# Fitting a helical minibinder to an AA1-like domain

A face built from β-strands and loops sets a binder two chemical tasks: covering exposed aromatic and aliphatic side chains, and supplying partners for the polar groups among them. Here that face belongs to an AA1-like domain-containing protein from Lasiodiplodia, and the binder has 75 residues. All structures and binding verdicts below come from computation, not experiment.

Target sequence: MHTTSFLTFFGLAVGTLAAPAPQIPADQASDNILPMEVYNLWWTTKNAIHFFVMDRNTNTTATCEAADVQAQQRYDCDTNARFFFNDDNSVLDIEWTWGKDITGSGTVETPLEIWTCVNATAQFEAGCLAGPLDVPFKIVS

Starting binder: MNRPASLSEQAKVLSLAEQIGRFLAENGGGDGSELIKKVLEAAISIVDWALENDEEIDEVIEFFRSILEELKEQQ

In silico complex, binder last:
């Protein structure tokens, strides 16, 4: 807090994860998978994409990026998750693997109305921002 | 050294700016989608200025984070 440069006024610790990974009683764990959260979606006109996927069941977050997203092509995130967009980029499909054996998946619509777009500047590509979105999930293996 | 913001840096700045704009719109009443867009554009301009003046983008990100925290504390 004492170090001052032009912009170093801060420390922010906001507990958006105030509850630990949503309580999953033993009987709920077999039947209920909490929706995952996709947030900080940023899609540039050079077709690069960035977003986070937060697994509410384990309180784990994956960072997902691709430099030139192709429809129906799967991309790996930095941990556990991978994703693809459908043919017209209106649906995001996410797959998550817990350990070696358990895989879940979910989809969420990404219609044009969720995106807020900004023009290119000297340092920023043109692109669109979206989120947060809830992604209903189910075990598939 | 002037460089473009990375994809992750852009996402972080825009997310914080969107949260600031949303907070202001919600506490001002009504649908504030135009306010949110204006805050996003302002944040981009600040980052462009900072990078042109050799400031670190992490400092800009922390500046926006502190603004958001201060707004939340005023509630």
């Amino acid at each position: 807090m004492h170090t001052t440069s032009f912009l170093t006024f801060f420390g922010l610790a906001v507990g958006t994860l105030a509850a630990p990974a949503p309580q999953i009683p033993a009987d709920q764990a077999s039947d209920n998978i909490l929706p995952m959260e996709v947030y900080n979606l940023w899609w540039t006109t050079k077709n690069a994409i960035h977003f986070f996927v937060m697994d509410r069941n384990t309180n784990t977050t994956a960072t997902c990026e691709a430099a030139d997203v192709q429809a129906q092509q799967r991309y790996d995130c930095d941990t556990n998750a991978r994703f693809f967009f459908n043919d017209d980029n209106s649906v995001l499909d996410i797959e998550w693997t817990w350990g070696k054996d358990i895989t879940g998946s979910g989809t969420v619509e990404t219609p044009l109305e969720i995106w807020t777009c900004v023009n290119a500047t000297a340092q920023f590509e043109a692109g669109c921002l979206a989120g947060p979105l809830d992604v209903p999930f189910k075990i598939v293996s | 050294m002037n460089r473009p913001a990375s994809l992750s840096e852009q996402a972080k700045v825009l997310s914080l700016a969107e949260q600031i704009g949303r907070f202001l719109a919600e506490n001002g009443g009504g649908d504030g989608s135009e306010l949110i867009k204006k805050v996003l554009e302002a944040a981009i301009s600040i980052v462009d200025w900072a990078l042109e003046n050799d400031e670190e983008i992490d400092e800009v990100i922390e500046f926006f984070r502190s603004i958001l925290e201060e707004l939340k504390e005023q509630q």

At the start, the binder's first helix lies across target Trp42, His50, Phe124 and Leu129, while its second meets the target's strand and loop from Thr116 to Phe124. Every replacement is in the binder, and each candidate is compared with the baseline, the best design so far.

## Arginine in place of Leu51

This candidate is more likely to bind, by the model, and becomes the baseline. Both side chains rest against target Gln123 from the second helix, but arginine plausibly suits that polar neighbour better. The pose shifts: binder Gln10 gains a hydrogen bond to the backbone of target Glu125, while binder Leu7 leaves target Glu65.

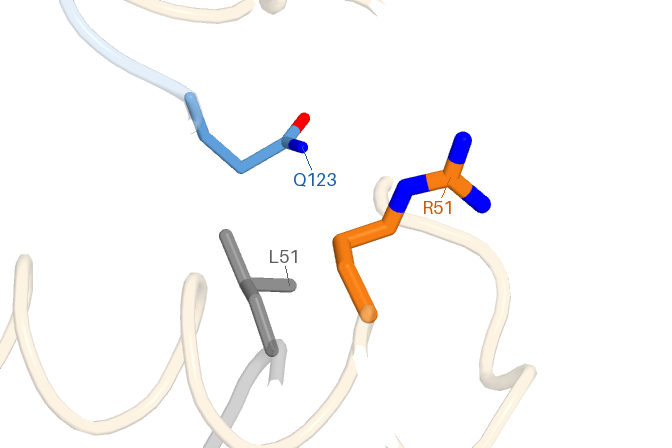
Arginine (orange) in place of Leu51 (gray), beside target Gln123 (blue). The close-ups each come from a single predicted structure, whose polar contacts are dashed; the description keeps to bonds found in a majority of the models.

## Lysine in place of Ala11, glutamine of Arg22, methionine of Phe63, aspartate of Glu73

The model makes binding far less likely, and finds no reliable placement for the binder. Ala11 had sat against target His50, whereas the other positions had little or no target contact. Crowding by lysine is a reasonable suspicion, but it is not tested alone.

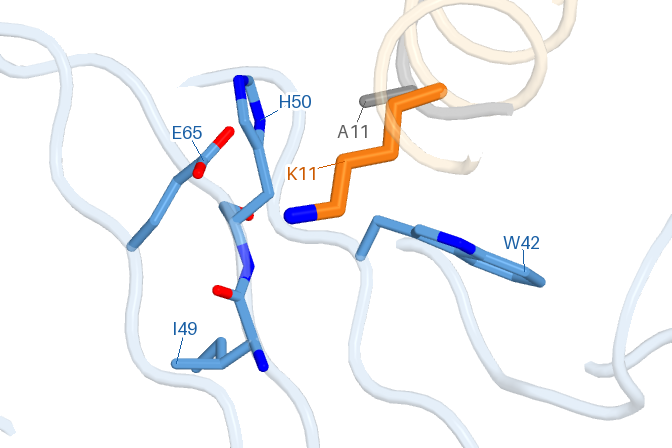
Lysine in place of Ala11, overlaid on the earlier pose, with target Trp42, Ile49, His50 and Glu65.

## Aspartate in place of Glu18, phenylalanine of Leu40, arginine of Ile44, glutamine of Arg51

Predicted binding becomes less likely. In a shifted pose, Phe40 additionally reaches target Val118, and Arg44 hydrogen-bonds to the backbone of target Asn119. Asp18 and Gln51 keep their predecessors' partners, so the contacts do not explain the decline.

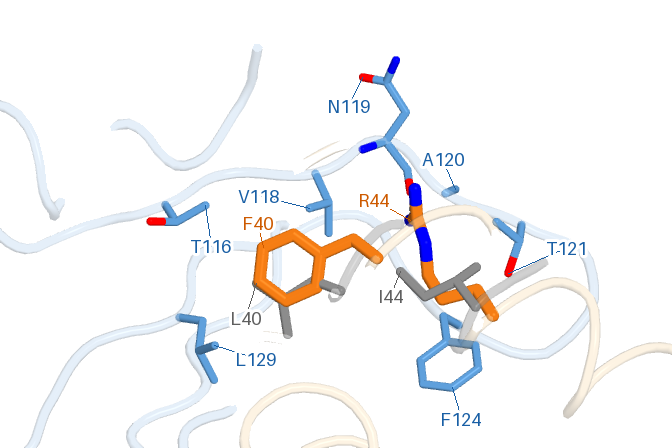
Arginine in place of Ile44 and phenylalanine in place of Leu40, with target Thr116, Val118, Asn119, Ala120, Thr121, Phe124 and Leu129.

## Lysine in place of Arg22, isoleucine of Asn53, leucine of Phe63, glutamine of Glu73

By the model, this candidate is about as likely to bind, and the baseline stands. Lys22 grazes target Gly131, much as arginine did, and the other positions stay off the interface.

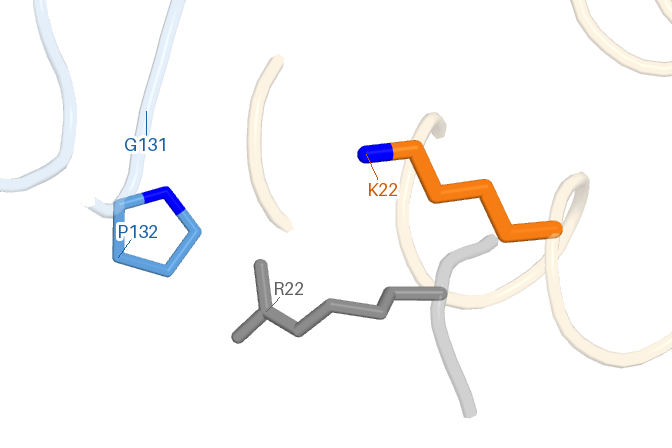
Lysine in place of Arg22, near target Gly131 and Pro132.

## Arginine in place of Lys12

The computed prospect of binding is essentially unchanged, so lysine stays. It has no steady target partner here, and arginine, carrying the same charge, only brushes target Asn40.

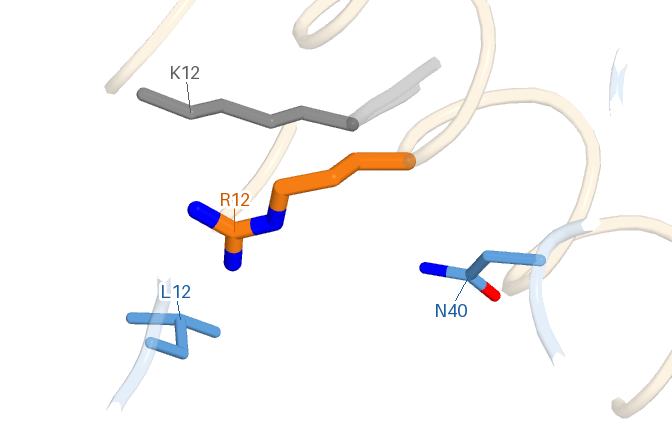
Arginine in place of Lys12, with target Leu12 and Asn40.

## Serine in place of Ile57

Serine leaves the binder less likely to bind, by the model. Only a glancing contact with target Gln123 disappears. Isoleucine, in the third helix, may help support the binder's own fold, though the interface contacts cannot establish that.

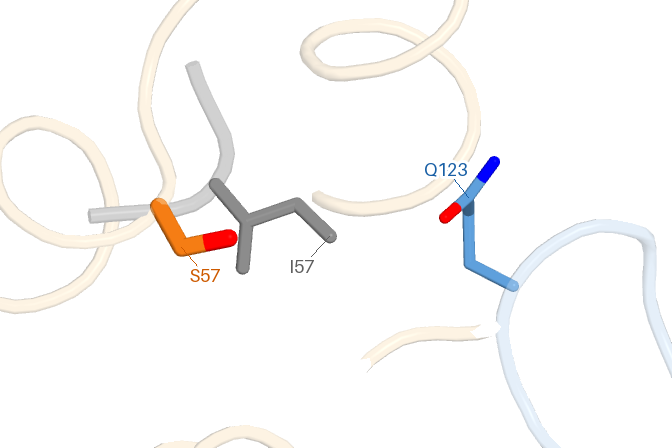
Serine in place of Ile57, near target Gln123.

## Arginine in place of Ala11

The model rates this candidate less likely to bind. Arginine keeps alanine's contact with target His50, reaches target Trp42 and forms a salt bridge with target Glu65. However, the pose moves, separating binder Leu7 from target Ala48 and binder Glu18 from target Leu129. Accommodating a long side chain here seems to cost more than the salt bridge returns.

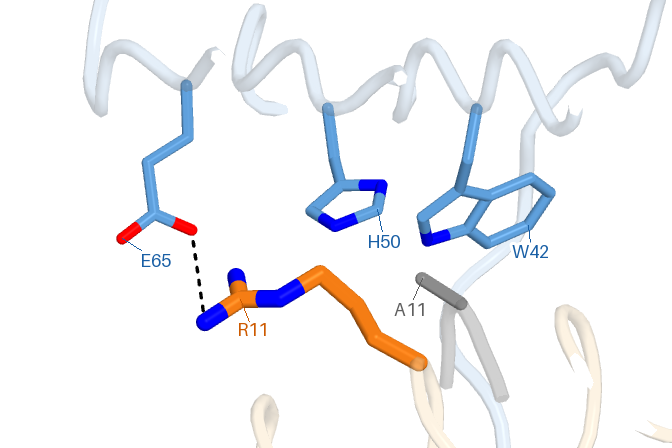
Arginine in place of Ala11, with target Trp42, His50 and Glu65.

## Glutamate in place of Ser8, serine of Ala11, glutamine of Ser33 and Lys37

Together these make binding more likely in the model, and all enter the baseline. Glu8 lies against target His50 and Phe52, where serine only skimmed target Glu65. Ser11 stays small while adding hydrogen bonds to target His50 and the backbone of target Asn40.

On the second helix, Gln33 gains a hydrogen bond to target Thr116. Gln37 gives up lysine's packing there but keeps the bond to the backbone of target Cys117. The gain belongs to the group.

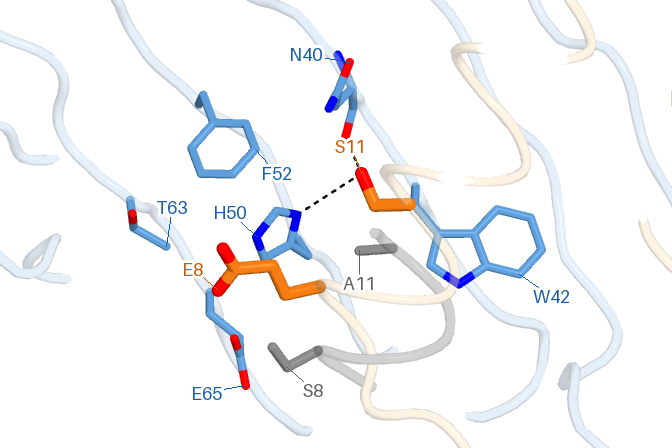
Serine in place of Ala11 and glutamate in place of Ser8, with target Asn40, Trp42, His50, Phe52, Thr63 and Glu65.

## Serine in place of Glu8, alanine of Ser11, lysine of Gln37, valine of Ile44

This combination is much less likely to bind, by the model. The reversions give up contact with target Phe52 and the hydrogen bonds of binder Ser11, while Val44 falls short of target Val118. The result fits a useful role for Glu8 and Ser11 without isolating either.

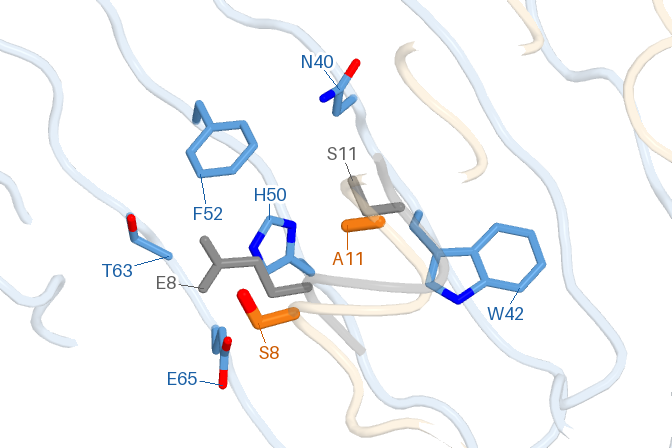
Alanine in place of Ser11 and serine in place of Glu8, with target Asn40, Trp42, His50, Phe52, Thr63 and Glu65.

## Threonine in place of Ile44

With threonine, the binder is more likely to bind, by the model, and the baseline takes it on. Isoleucine touched target Val118, Thr121 and Phe124; threonine keeps only Phe124. Meanwhile binder Leu14 reaches target Val118, and binder Asp48 gains a hydrogen bond to the backbone of target Ala122, although binder Leu40 leaves target Thr116. A smaller, partly polar residue may let its neighbours settle better against the loop.

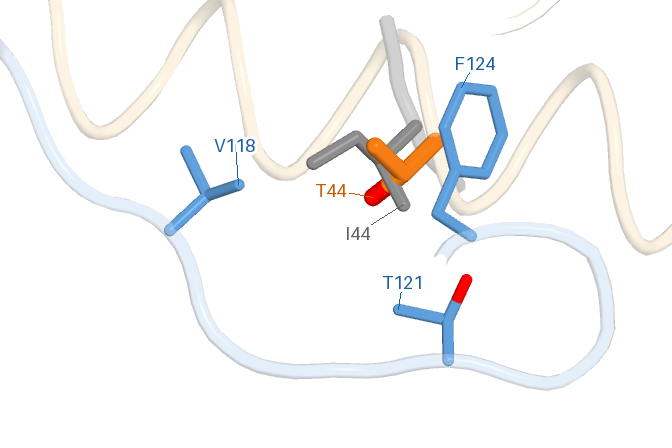
Threonine in place of Ile44, with target Val118, Thr121 and Phe124.

## Aspartate in place of Glu8, phenylalanine of Leu40, alanine of Thr44, leucine of Arg51

The modelled likelihood of binding falls sharply. The shorter Asp8 hydrogen-bonds to target His50 but misses target Phe52. Phe40 loses target Leu129, Ala44 adds target Thr121, and Leu51 scarcely meets target Gln123. The shifted pose creates hydrogen bonds elsewhere but breaks those from binder Ala5 and Gln10 to the target's loop backbone. No single cause can be assigned.

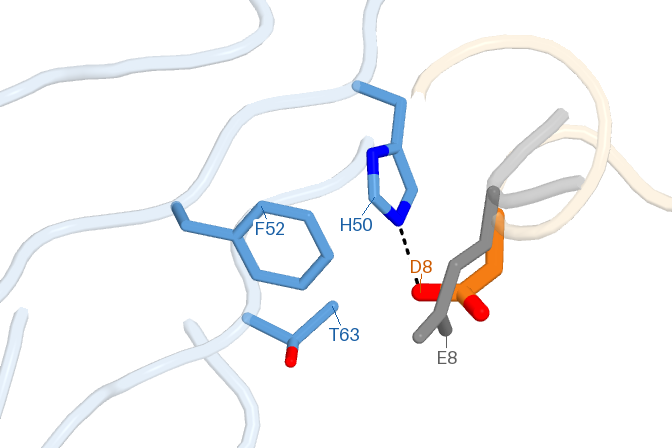
Aspartate in place of Glu8, with target His50, Phe52 and Thr63.

## Valine in place of Leu14

Valine makes the candidate far less likely to bind, by the model. It still touches target Trp42, Phe124 and Leu129 but no longer reaches Val118. Leucine's extra length probably fills this hydrophobic patch better, and β-branched valine is also less at home in a helix.

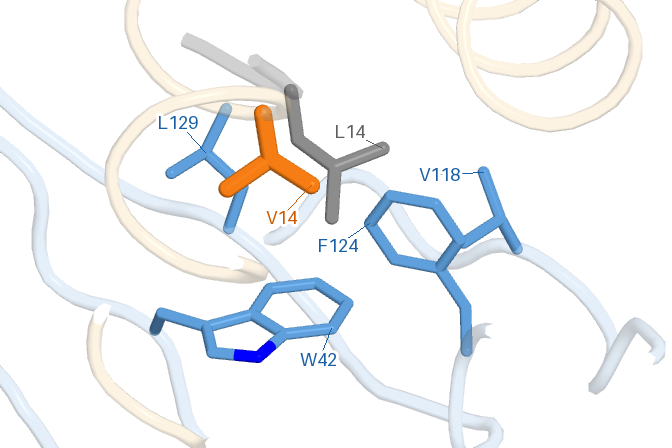
Valine in place of Leu14, among target Trp42, Val118, Phe124 and Leu129.

## Leucine in place of Arg51

Binding is far less likely, according to the model. Leucine still lies against target Gln123, but binder Ala5 loses its backbone hydrogen bond to that residue, and binder Val47 loses contact with it. Arginine appears to help seat the surrounding binder against this loop.

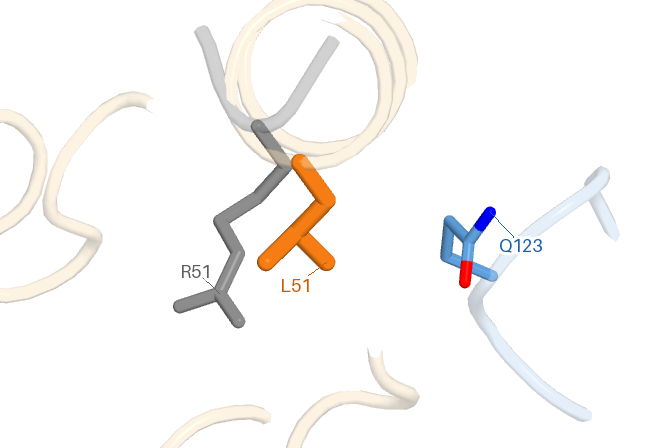
Leucine in place of Arg51, beside target Gln123.

## Lysine in place of Pro4, serine of Glu8, glutamate of Gln37, leucine of Arg51

The model judges this set much less likely to bind. Lys4 only skims the target's loop, as proline did, and Ser8 loses target Phe52. Glu37, lacking glutamine's amide donor, drops the bond to the backbone of target Cys117. Leu51 alone already causes a large predicted decline, so the others' share is unclear.

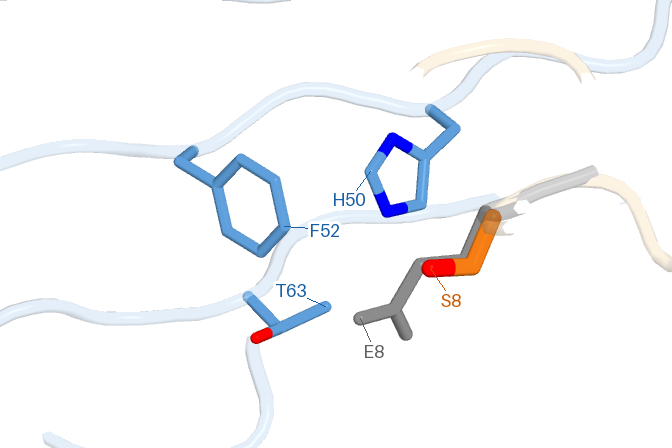
Serine in place of Glu8, with target His50, Phe52 and Thr63.

## Leucine in place of Asn2 and Ala5, isoleucine of Glu18, valine of Ala43

This candidate is more likely to bind, by the model, and all these replacements carry forward. Leu5 loses alanine's backbone hydrogen bond to target Gln123 but keeps the packing and adds target Phe124. Ile18 spans target Thr116 and Leu129, where glutamate met only Leu129. Leu2 and Val43 have no lasting target contact. Broader nonpolar coverage is a plausible reason, though the pose also shifts and no replacement is isolated.

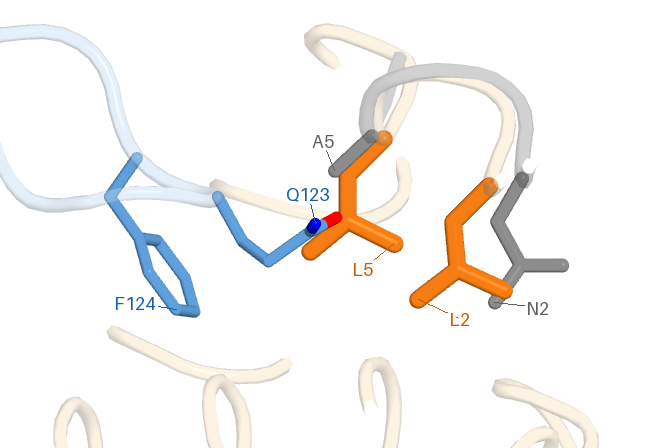
Leucine in place of Ala5 and of Asn2, with target Gln123 and Phe124.

## Methionine in place of Glu8, tyrosine of Ser15, valine of Gln37, serine of Asp48

The predicted chance of binding drops steeply, and the baseline stands. Met8 keeps glutamate's partners, but Tyr15 loses the hydrogen bond to target Asn40, and Val37 loses the one to target Cys117. Ser48 gives up aspartate's bonds to target Thr121 and the backbone of target Ala122 and Gln123. These polar losses probably contribute jointly, alongside a shift in pose.

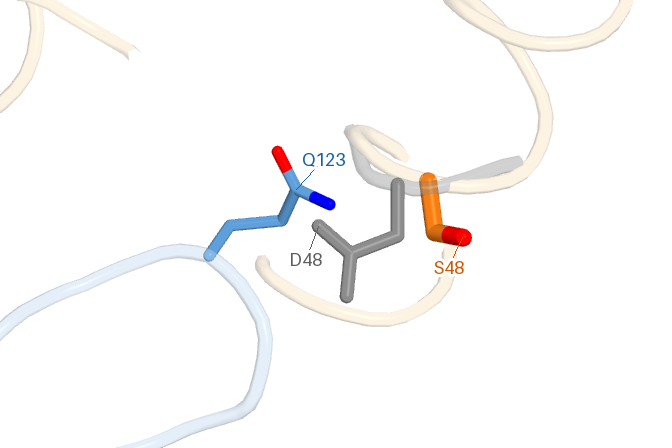
Serine in place of Asp48, with the earlier binder overlaid on the new pose, beside target Gln123.

## What this target wants from a binder

The best design is the baseline that gained Leu2, Leu5, Ile18 and Val43. By the model, it is far more likely to bind than the start, and its interface is confidently predicted.

Final binder: MLRPLSLEEQSKVLSLAIQIGRFLAENGGGDGQELIQKVLEAVTSIVDWARENDEEIDEVIEFFRSILEELKEQQ

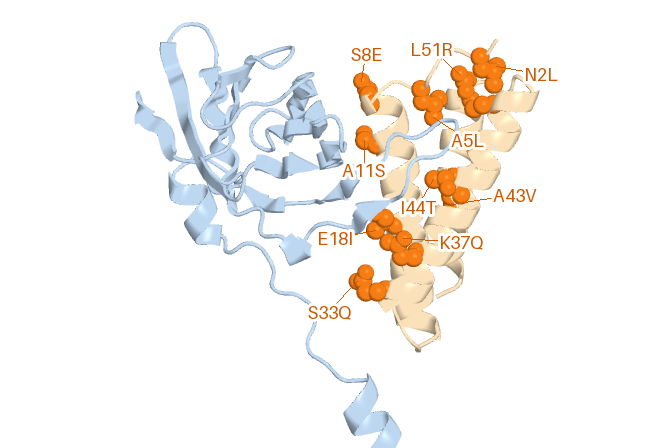
The final complex, with the target pale blue, the binder pale orange and side chains that differ from the start as orange spheres.

The predictions favor nonpolar coverage of target Trp42, Val118, Phe124 and Leu129, centred on binder Leu14 and flanked by Leu5, Leu7, Val13, Ile18, Leu40 and Val47. Beside the target's loop, they favor compact threonine at binder position 44 and long, charged arginine at 51. The preferences at 14, 44 and 51 rest on single replacements.

Evidence from grouped replacements supports small, hydrogen-bonding serines at binder positions 11 and 15, and a side chain at 8 long enough to reach target Phe52. It also supports a donor at 37 for the backbone of target Cys117, and aspartate at 48 for the target loop from Thr121 to Gln123. Binder Gln10, never varied, bonds to target Trp42 and the Glu125 backbone.

The predictions disfavor a long, basic side chain at binder position 11, valine at 14, leucine at 51, serine at 57, and removing several interface hydrogen bonds at once.